This is a designed minibinder against a DUF192 domain-containing protein from Actinomycetota.
Target: MLRLATALSVTAVLSGSVTFPHGRALIRTPQSTVTVRIEIAETTAQLQQGLMGRRSLAPRNGMAFLFATDTRGRFWMKDTTIPLSIAFWGKAGRILRILDMAPCRTDPCKVYDPHVAFRGALEVNRGAFARWGVHRGAVVTIRRT
Starting binder, the first working design: MDEILKLFLKELVESPFIGPPPSDKEIAAMMEEVLEENGIEVSPKEFEDYFKKVKEFDERLYAALGKEETKELIKEYGI

The two are predicted to dock like this:
């Protein structure tokens, strides 16, 4: 019981300082190139934090999750209140799968597995990829700031 | 290694939890799904014993996720 309260004070010094590098995701479609302003999650702490606790996401903003090797896994919306869409891309940057994800306030939360190996994923507001004309086959390039 | 344990660990390797650490309920739900898919039943005590080992593996897997260390971890467990 005291550990939860004191862990907040200790982890608030360390974990409350989780920061994300910034950059842009350039998404090439047959019609255009869409630019998304991104925060980048790569470290274990950044991956754990993700978009948890965010109350909103600007229309052209997102979070990119980047992996050094081919990766598989399930994403989920624990403590995430923003409805999101997620795109997964492979080694060449080609989007392989796009999923819509609902906020979760329960335990357990629904998991979302693309069932493909990926090198990155981009989370944006739900429906944004469709509004931008971004579908499977679009090519993502990450530019760090 | 126990064959039932291998099923749980292989599920985690094929579909790790990415993002926030899973709760105990989320790990348990994954394990229940694996048991059901394979037609396996275990006692509550057996489930608790497996749960502890699966949770420990998940923590190690998560720390290695997206890195070359994942291959070494998989090799260490023989899965």
């Amino acid at each position: 019981m005291l550990r939860l309260a004191t862990a907040l004070s200790v982890t608030a010094v360390l974990s409350g300082s989780v920061t994300f590098p910034h950059g842009r995701a350039l998404i090439r479609t047959p019609q255009s190139t869409v630019t998304v302003r991104i925060e980048i999650a790569e470290t274990t702490a950044q991956l754990q934090q993700g978009l948890m606790g965010r109350r909103s996401l600007a229309p052209r903003n997102g979070m990119a999750f980047l992996f050094a090797t081919d990766t598989r896994g399930r994403f989920w919306m624990k403590d995430t209140t923003i409805p999101l869409s997620i795109a997964f891309w492979g080694k060449a940057g080609r989007i392989l799968r796009i999923l819509d994800m609902a906020p979760c306030r329960t335990d357990p939360c629904k998991v979302y597995d693309p069932h493909v190996a990926f090198r990155g994923a981009l989370e944006v507001n739900r429906g944004a990829f469709a509004r931008w004309g971004v579908h499977r086959g679009a090519v993502v390039t990450i530019r760090r700031t | 290694m126990d064959e039932i344990l291998k099923l749980f660990l292989k599920e985690l390797v094929e579909s790790p939890f990415i993002g926030p650490p899973p709760s105990d309920k989320e790990i348990a739900a994954m394990m229940e799904e694996v048991l059901e898919e394979n037609g396996i039943e275990v006692s509550p005590k057996e489930f608790e014993d497996y749960f502890k080992k699966v949770k420990e593996f998940d923590e190690r897997l998560y720390a290695a996720l997206g890195k070359e260390e994942t291959k070494e971890l998989i090799k260490e467990y023989g899965i």
The structures here are computed models, and whether a change helps, hurts or makes no difference to binding is also a computed judgment, not a measurement.

Q: The first candidate carries one change, A64→L, in the binder's helix 3. In the working design A64 has no steady contact with the target. Would you expect A64→L to destabilise the binder–target complex?

A: No, the complex is predicted to be far more stable, and L64 is carried forward. Yet L64 itself only grazes the target's T44. The clearer gains lie elsewhere: the binder's F17 now packs on the target's W76, G19 forms a backbone-to-backbone hydrogen bond with L47, and E26 forms a salt bridge with K78. Contacts from P21 to Q48 and from Y62 to T44 are lost. The benefit is probably indirect, since position 64 gains so little of its own.

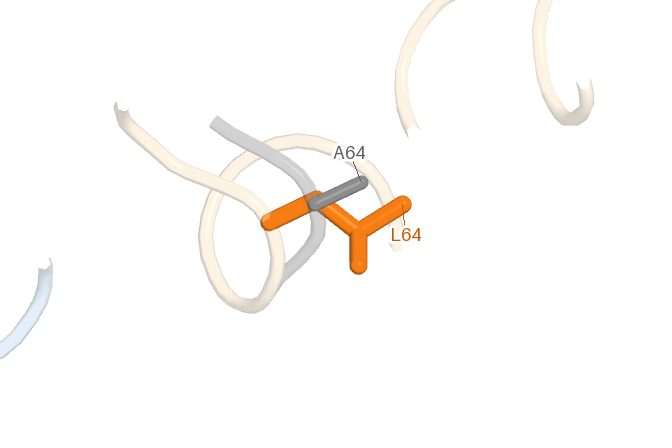
Close-up of A64→L, the old binder laid onto the new pose, with the old side chain gray, the new one orange and the target blue; no target residue is close enough to be drawn. Dashes in these pictures mark polar contacts in a single prediction; the text follows the consensus of the predictions, so the two can differ.

Q: The next candidate pairs F17→Y, in a loop, with E26→K, in helix 2. F17 packs on the target's R74 and W76. E26 packs on W76 and P108, pairs with K78, hydrogen-bonds through its side chain to the backbone of C109, and sits close to D107, a like charge. Should I prioritize this pair when choosing which binders to make?

A: No, deprioritize it; predicted binding falls sharply, and the working design stays as it was. Y17 keeps R74 but loses W76. K26 keeps W76 and the bond to C109's backbone, but loses P108 and the salt bridge. A positive side chain cannot pair with the target's positive K78, which probably hurts, though the two changes cannot be judged separately.

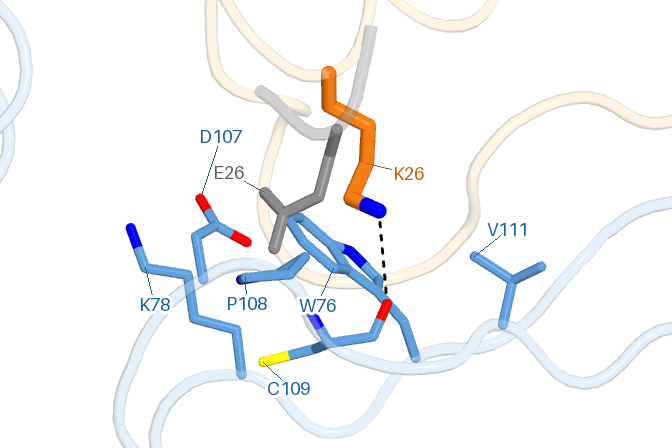
Close-up of E26→K, with the target's W76, K78, D107, P108, C109 and V111 drawn.

Q: P20 sits in a binder loop, packing on the target's M52, W76 and K78, while its backbone hydrogen-bonds to W76. How does P20→K alter the way the binder recognises the target?

A: Recognition is predicted to worsen greatly, so P20 stays. The model doesn't place K20 reliably, so its contacts can't be compared with the old ones. A likely reason is charge: lysine brings a positive group to a spot beside the target's own positive K78.

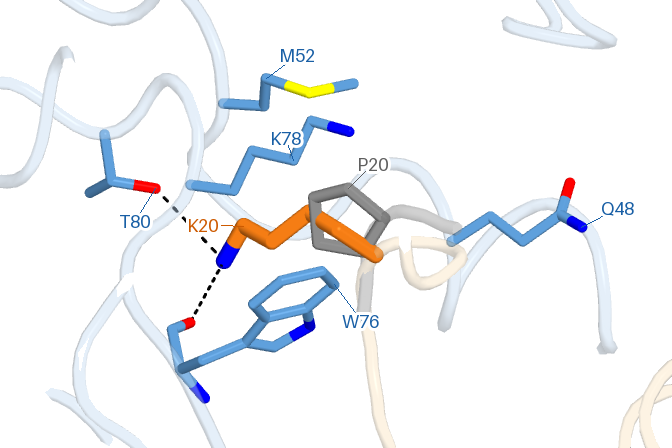
Close-up of P20→K, with the target's Q48, M52, W76, K78 and T80 drawn.

Q: K25, in helix 2 of the binder, packs on the target's D107 and P108. Would you expect K25→E to destabilise the complex?

A: Yes, the complex is predicted to be less stable, a plain loss rather than a drastic one, and K25 is kept. E25 still packs on both target residues, but now sets a negative charge near the negative D107. Next to it, the binder's E26 loses its salt bridge with K78. Repulsion from D107 is the probable cause.

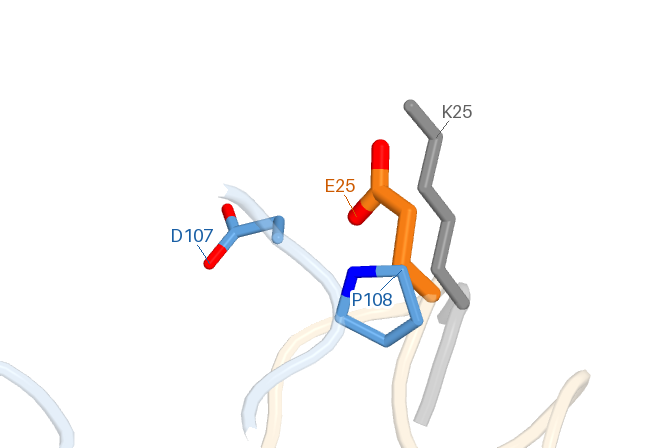
Close-up of K25→E, with the target's D107 and P108 drawn.

Q: This candidate combines E14→D in helix 1 with Y62→H in helix 3. E14 only brushes the target's R72 and G73. Y62 packs on Q48, and its backbone hydrogen-bonds to the same residue. Should I prioritize this pair?

A: Yes, prioritize it; binding is predicted to rise, and both changes join the working design. D14 touches the target as lightly as E14 did. H62 still packs on Q48 and now hydrogen-bonds to it through its side chain. Elsewhere A29 gains packing on P108, while G19's bond with L47 and P20's backbone bond to W76 disappear. The polar histidine may suit the polar Q48, but the pair was judged together, so neither change can claim the gain.

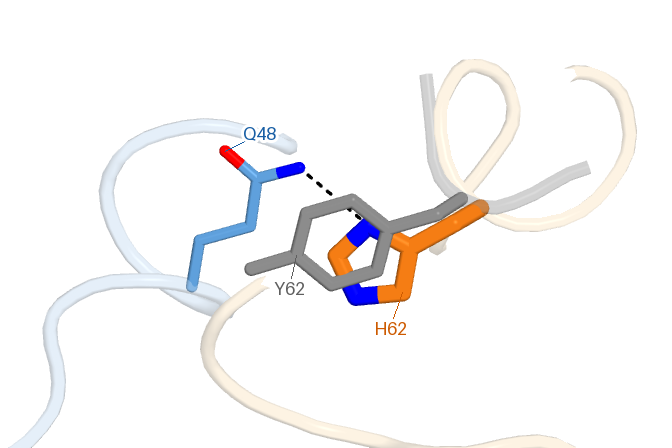
Close-up of Y62→H, with the target's Q48 drawn.

Q: Here I18→R, in a loop, comes with E26→A, in helix 2. I18 packs on the target's F67, G73, F75 and F118, and its backbone hydrogen-bonds to R74 and W76. E26 still packs on W76 and P108, pairs with K78 and bonds to C109's backbone, with D107 close by. How does the pair alter recognition?

A: Recognition is predicted to become much worse, and neither change is kept. The model gives no dependable position for either new residue. Arginine puts a charge where isoleucine met mostly aromatic side chains, and alanine has no charge to pair with K78. Either could plausibly contribute; the result doesn't say how much each does.

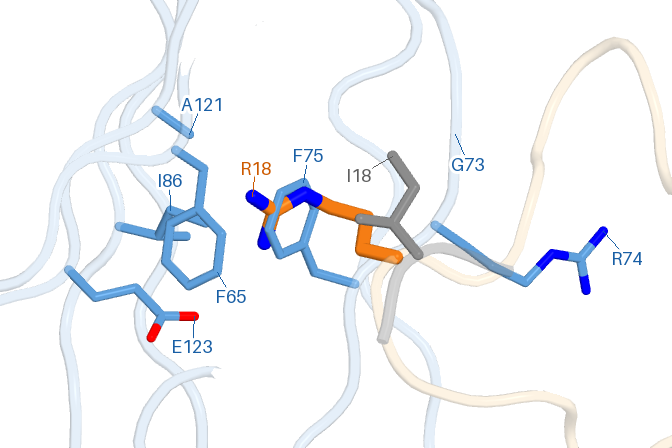
Close-up of I18→R, the variant laid onto the earlier design's pose, with the target's F65, G73, R74, F75, I86, A121 and E123 drawn.

Q: L65 lies in a binder loop, packing on the target's L47 while its backbone hydrogen-bonds to T44. Would you expect L65→F to destabilise the complex?

A: Yes, the complex is predicted to be much less stable, and L65 remains. F65 packs on the target's F67 and T71 instead, giving up both L47 and T44, and the binder's A29 loses P108. The bulkier ring probably doesn't fit where leucine did.

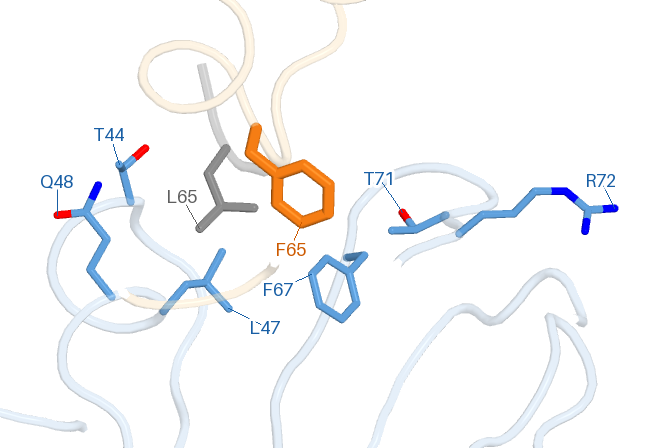
Close-up of L65→F, with the target's T44, L47, Q48, F67, T71 and R72 drawn.

Q: Two changes arrive together: P22→I in a loop and A63→G in helix 3. P22 packs on the target's W76, and A63 just reaches T44. Should I prioritize this pair?

A: No, deprioritize it; predicted binding drops steeply, and the working design is unchanged. Neither I22 nor G63 is placed with confidence, so the contacts offer no clear explanation, and the drop can't be assigned to one change or the other.

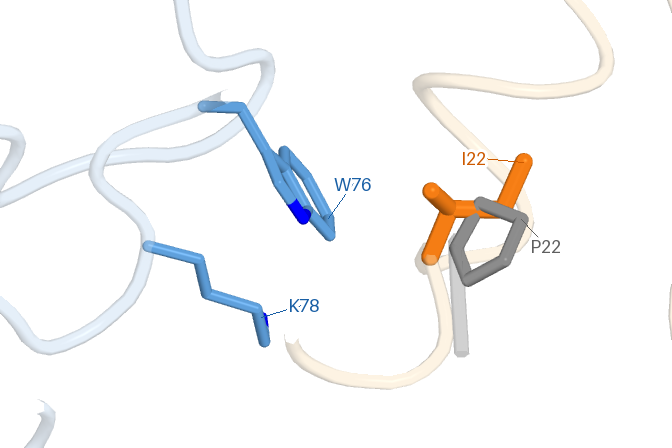
Close-up of P22→I, with the target's W76 and K78 drawn.

Q: E26 returns, this time with a change that keeps its negative charge but shortens the side chain. It still packs on the target's W76 and P108, pairs with K78, bonds to C109's backbone and sits near D107. How does E26→D alter recognition?

A: Recognition is predicted to improve, and D26 enters the working design. Its listed contacts are the same as those of E26, including the salt bridge with K78. Elsewhere, I18 loses its backbone hydrogen bond to W76. The contacts therefore don't explain the gain; they show only that the shorter acid can do the same job.

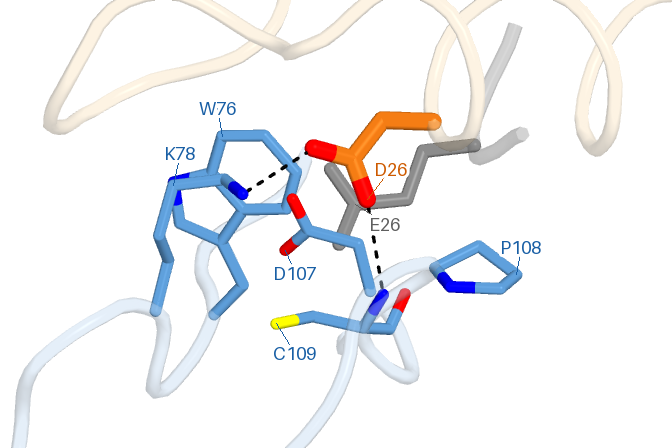
Close-up of E26→D, with the target's W76, K78, D107, P108 and C109 drawn.

Q: P16, in a binder loop, packs on the target's R72 and G73 and shares a backbone-to-backbone hydrogen bond with R74. Would you expect P16→M to destabilise the complex?

A: Yes, the complex is predicted to be far less stable, so P16 stays. M16 has no trustworthy modelled position, leaving the fate of those contacts unknown. The longer, more flexible methionine may be a poor substitute for compact, rigid proline here.

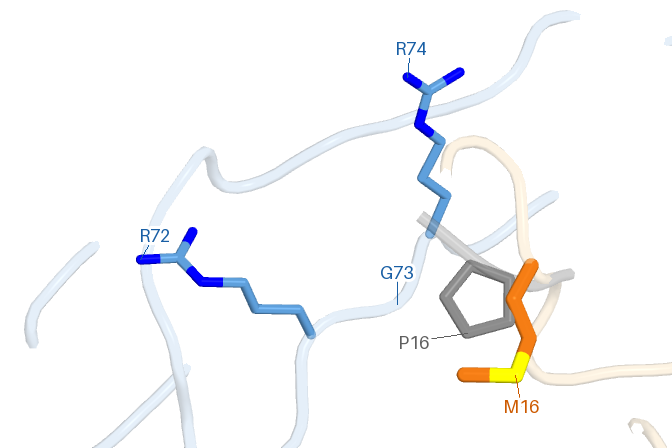
Close-up of P16→M, with the target's R72, G73 and R74 drawn.

Q: This candidate joins S15→F, in a loop, to L64→V, in helix 3. S15 hydrogen-bonds to the target's R74 through its backbone, and to R74 and D113 through its side chain. L64 grazes T44. Should I prioritize the pair?

A: No, deprioritize it; binding is predicted to fall heavily, and both old residues are kept. F15 retains the backbone bond to R74 and packs on D113, but its side chain makes no hydrogen bonds. V64 has no steady contact. In helix 2, K25 and A29 lose P108, and D26 loses its bond to C109. A large nonpolar ring probably suits the charged R74 and D113 poorly, though V64 may share the blame.

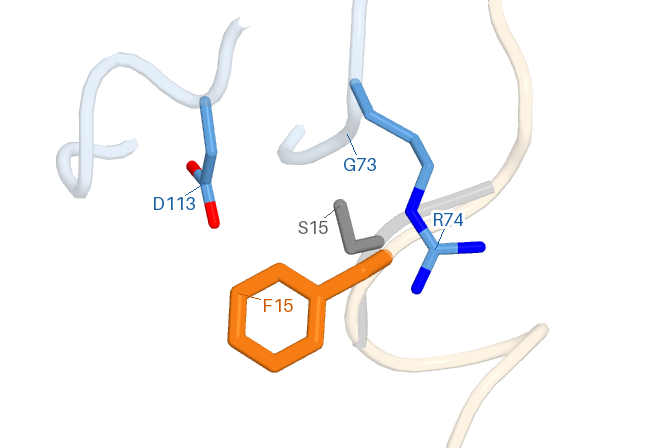
Close-up of S15→F, with the target's G73, R74 and D113 drawn.

Q: Now M30→Q, in helix 2, is paired with L65→I, in a loop. M30 skims the target's R74. L65 packs on L47 and hydrogen-bonds to T44 through its backbone. How does the pair alter recognition?

A: Recognition is predicted to worsen greatly, and the working design stands. Q30 skims R74 just as M30 did, while I65 moves to F67 and loses T44 and L47. Some contacts appear, such as P21 on Q48, and others go, including H62's backbone bond to Q48. Isoleucine's different shape may be what costs L65's contacts, but the changes were not tested apart.

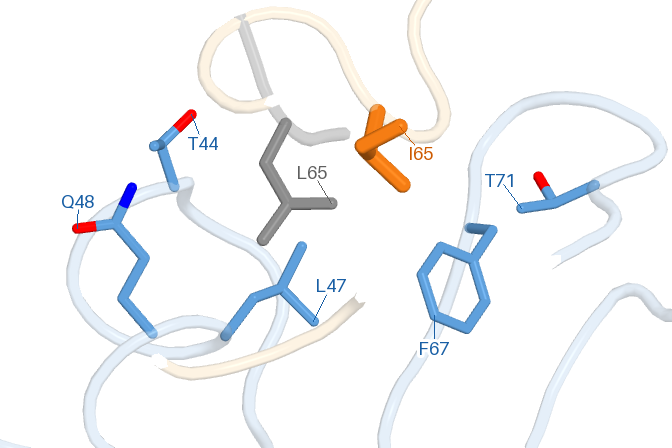
Close-up of L65→I, with the target's T44, L47, Q48, F67 and T71 drawn.

Q: S15 is changed again, now alone and to another residue with a hydroxyl group. Its backbone bonds to the target's R74, and its side chain to R74 and D113. Would you expect S15→T to destabilise the complex?

A: Yes, the complex is predicted to be less stable, a clear but not drastic loss, and S15 is retained. T15 packs on G73, R74 and D113 and keeps the backbone bond to R74, but the side-chain hydrogen bonds are gone. Threonine's extra bulk is the likely problem.

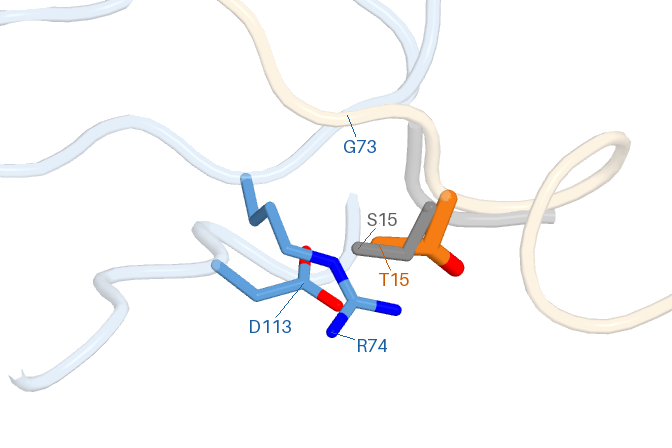
Close-up of S15→T, with the target's G73, R74 and D113 drawn.

Q: The next pair is E11→D, in helix 1, and P21→K, in a loop. E11 forms a salt bridge with the target's R74; P21 lightly touches W76 and K78. Should I prioritize it?

A: Yes, prioritize it; predicted binding rises, and both changes are carried forward. D11 keeps the salt bridge and adds a backbone hydrogen bond to R74. K21 touches W76 and K78 as lightly as before. S15 gains packing on G73, whereas P16 no longer packs on R72 or G73. The extra bond at D11 may help, but the pair shares the credit.

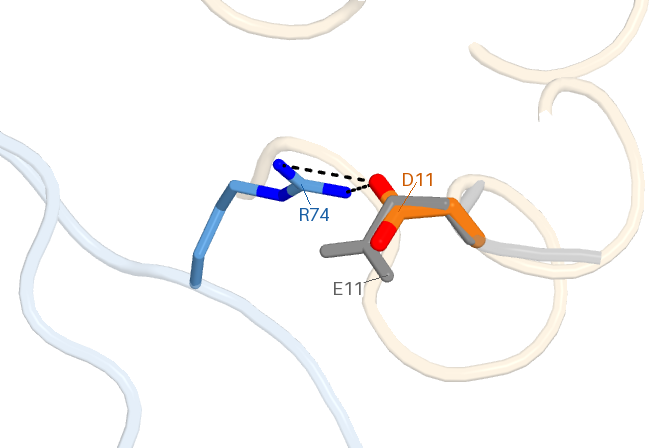
Close-up of E11→D, with the target's R74 drawn.

Q: S15→A, in a loop, comes with H62→A, in helix 3. S15 packs on the target's G73, bonds to R74 through its backbone, and uses its side chain to reach R74's backbone and D113. H62 packs on Q48 and hydrogen-bonds to it through both backbone and side chain. How does the pair alter recognition?

A: Recognition is predicted to be far worse, so both residues stay. A15 keeps G73 and the backbone bond to R74, but not the side-chain bonds. A62 merely grazes T44 and Q48. L65 also shifts from T44 and L47 to F67. Alanine's side chain cannot hydrogen-bond, a probable cost at both sites, though their shares are unknown.

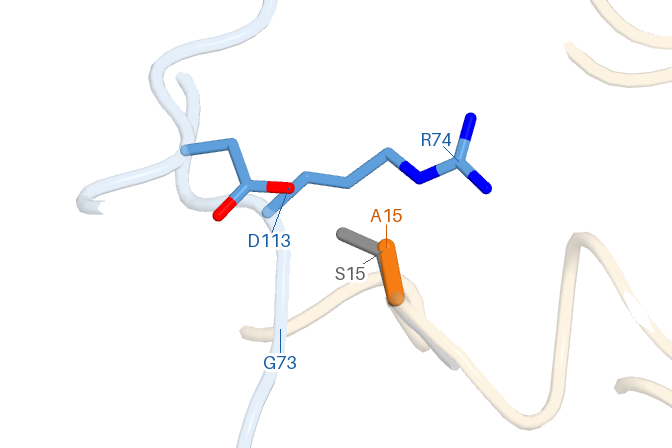
Close-up of S15→A, with the target's G73, R74 and D113 drawn.

Q: I18 is changed by itself. It packs on the target's F67, G73, F75 and F118 and shares a backbone-to-backbone bond with R74. Would you expect I18→K to destabilise the complex?

A: Yes, the complex is predicted to be much less stable, and I18 is kept. This is striking, because K18 has plenty of contacts: it packs on F67, G73, R74 and F75, bonds to T71 and R72's backbone, and keeps the bond with R74. It loses F118. A charged group among aromatic rings is probably costly, whatever new hydrogen bonds it finds.

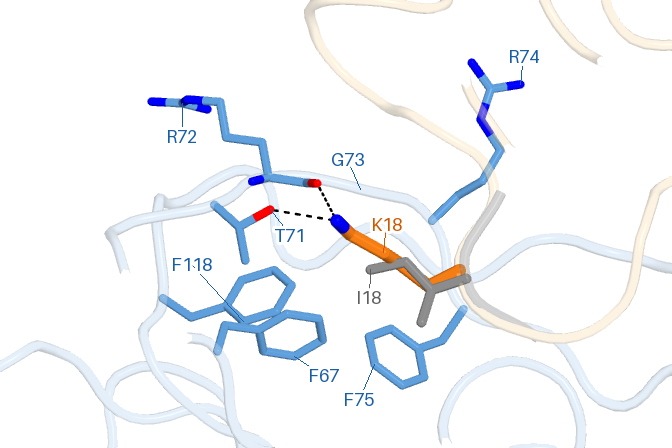
Close-up of I18→K, with the target's F67, T71, R72, G73, R74, F75 and F118 drawn.

Q: Two neighbouring loop positions change at once, I18→E and P20→L. I18 makes the contacts just described, and P20 packs on the target's M52, W76 and K78. Should I prioritize the pair?

A: No, deprioritize it; predicted binding falls sharply, and the working design is untouched. Neither new residue is confidently placed. Glutamate's charge is a likely burden among the aromatic residues, but how much P20→L adds is unclear.

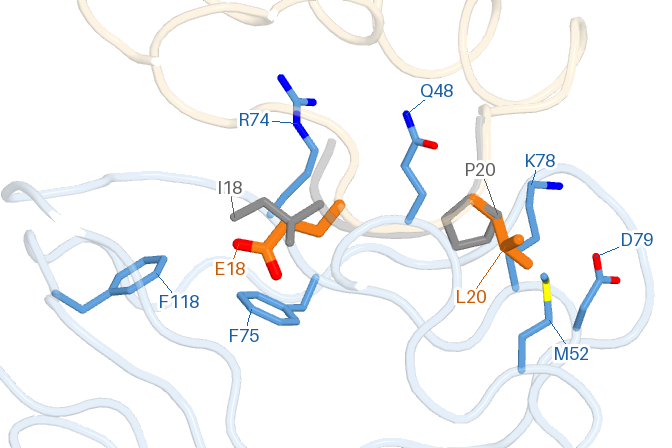
Close-up of I18→E and P20→L, the variant laid onto the earlier design's pose, with the target's Q48, M52, R74, F75, K78, D79 and F118 drawn.

Q: Which design is the overall best?

A: It is the working design carrying E11→D, E14→D, P21→K, E26→D, Y62→H and A64→L, and it is predicted to bind far better than the start.
Final binder: MDEILKLFLKDLVDSPFIGPKPSDKDIAAMMEEVLEENGIEVSPKEFEDYFKKVKEFDERLHALLGKEETKELIKEYGI

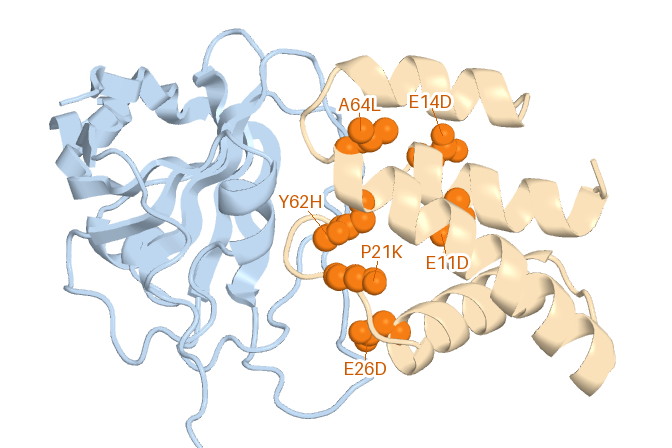
The whole final complex, target pale blue and binder pale orange, with the side chains that differ from the start as orange spheres.

Q: What does this target want from a binder?

A: The predictions favor a loop, binder residues 15 to 22, that fits closely and stays uncharged where it meets the target's aromatic residues. Position 18 needs a nonpolar side chain: lysine alone fails badly, and arginine and glutamate fail in pairs. Proline is favored at 16 and 20, and perhaps at 22, where the only alternative was tested in a pair. Position 15 favors small, polar serine; threonine alone is worse, and phenylalanine and alanine do badly in company.

Around the loop, charge should complement the target. An acid at 11 pairs with R74, and one at 26 pairs with K78, with aspartate favored over glutamate at 26. Position 25 favors lysine over glutamate, near D107. Leucine is favored at 65, since phenylalanine alone does much worse. Histidine at 62 and leucine at 64 belong to the best design, though histidine's own share is unproven and leucine's benefit is not explained by its contacts. Above all, avoid charge at 18, a positive residue at 20, and extra bulk at 15 or 65.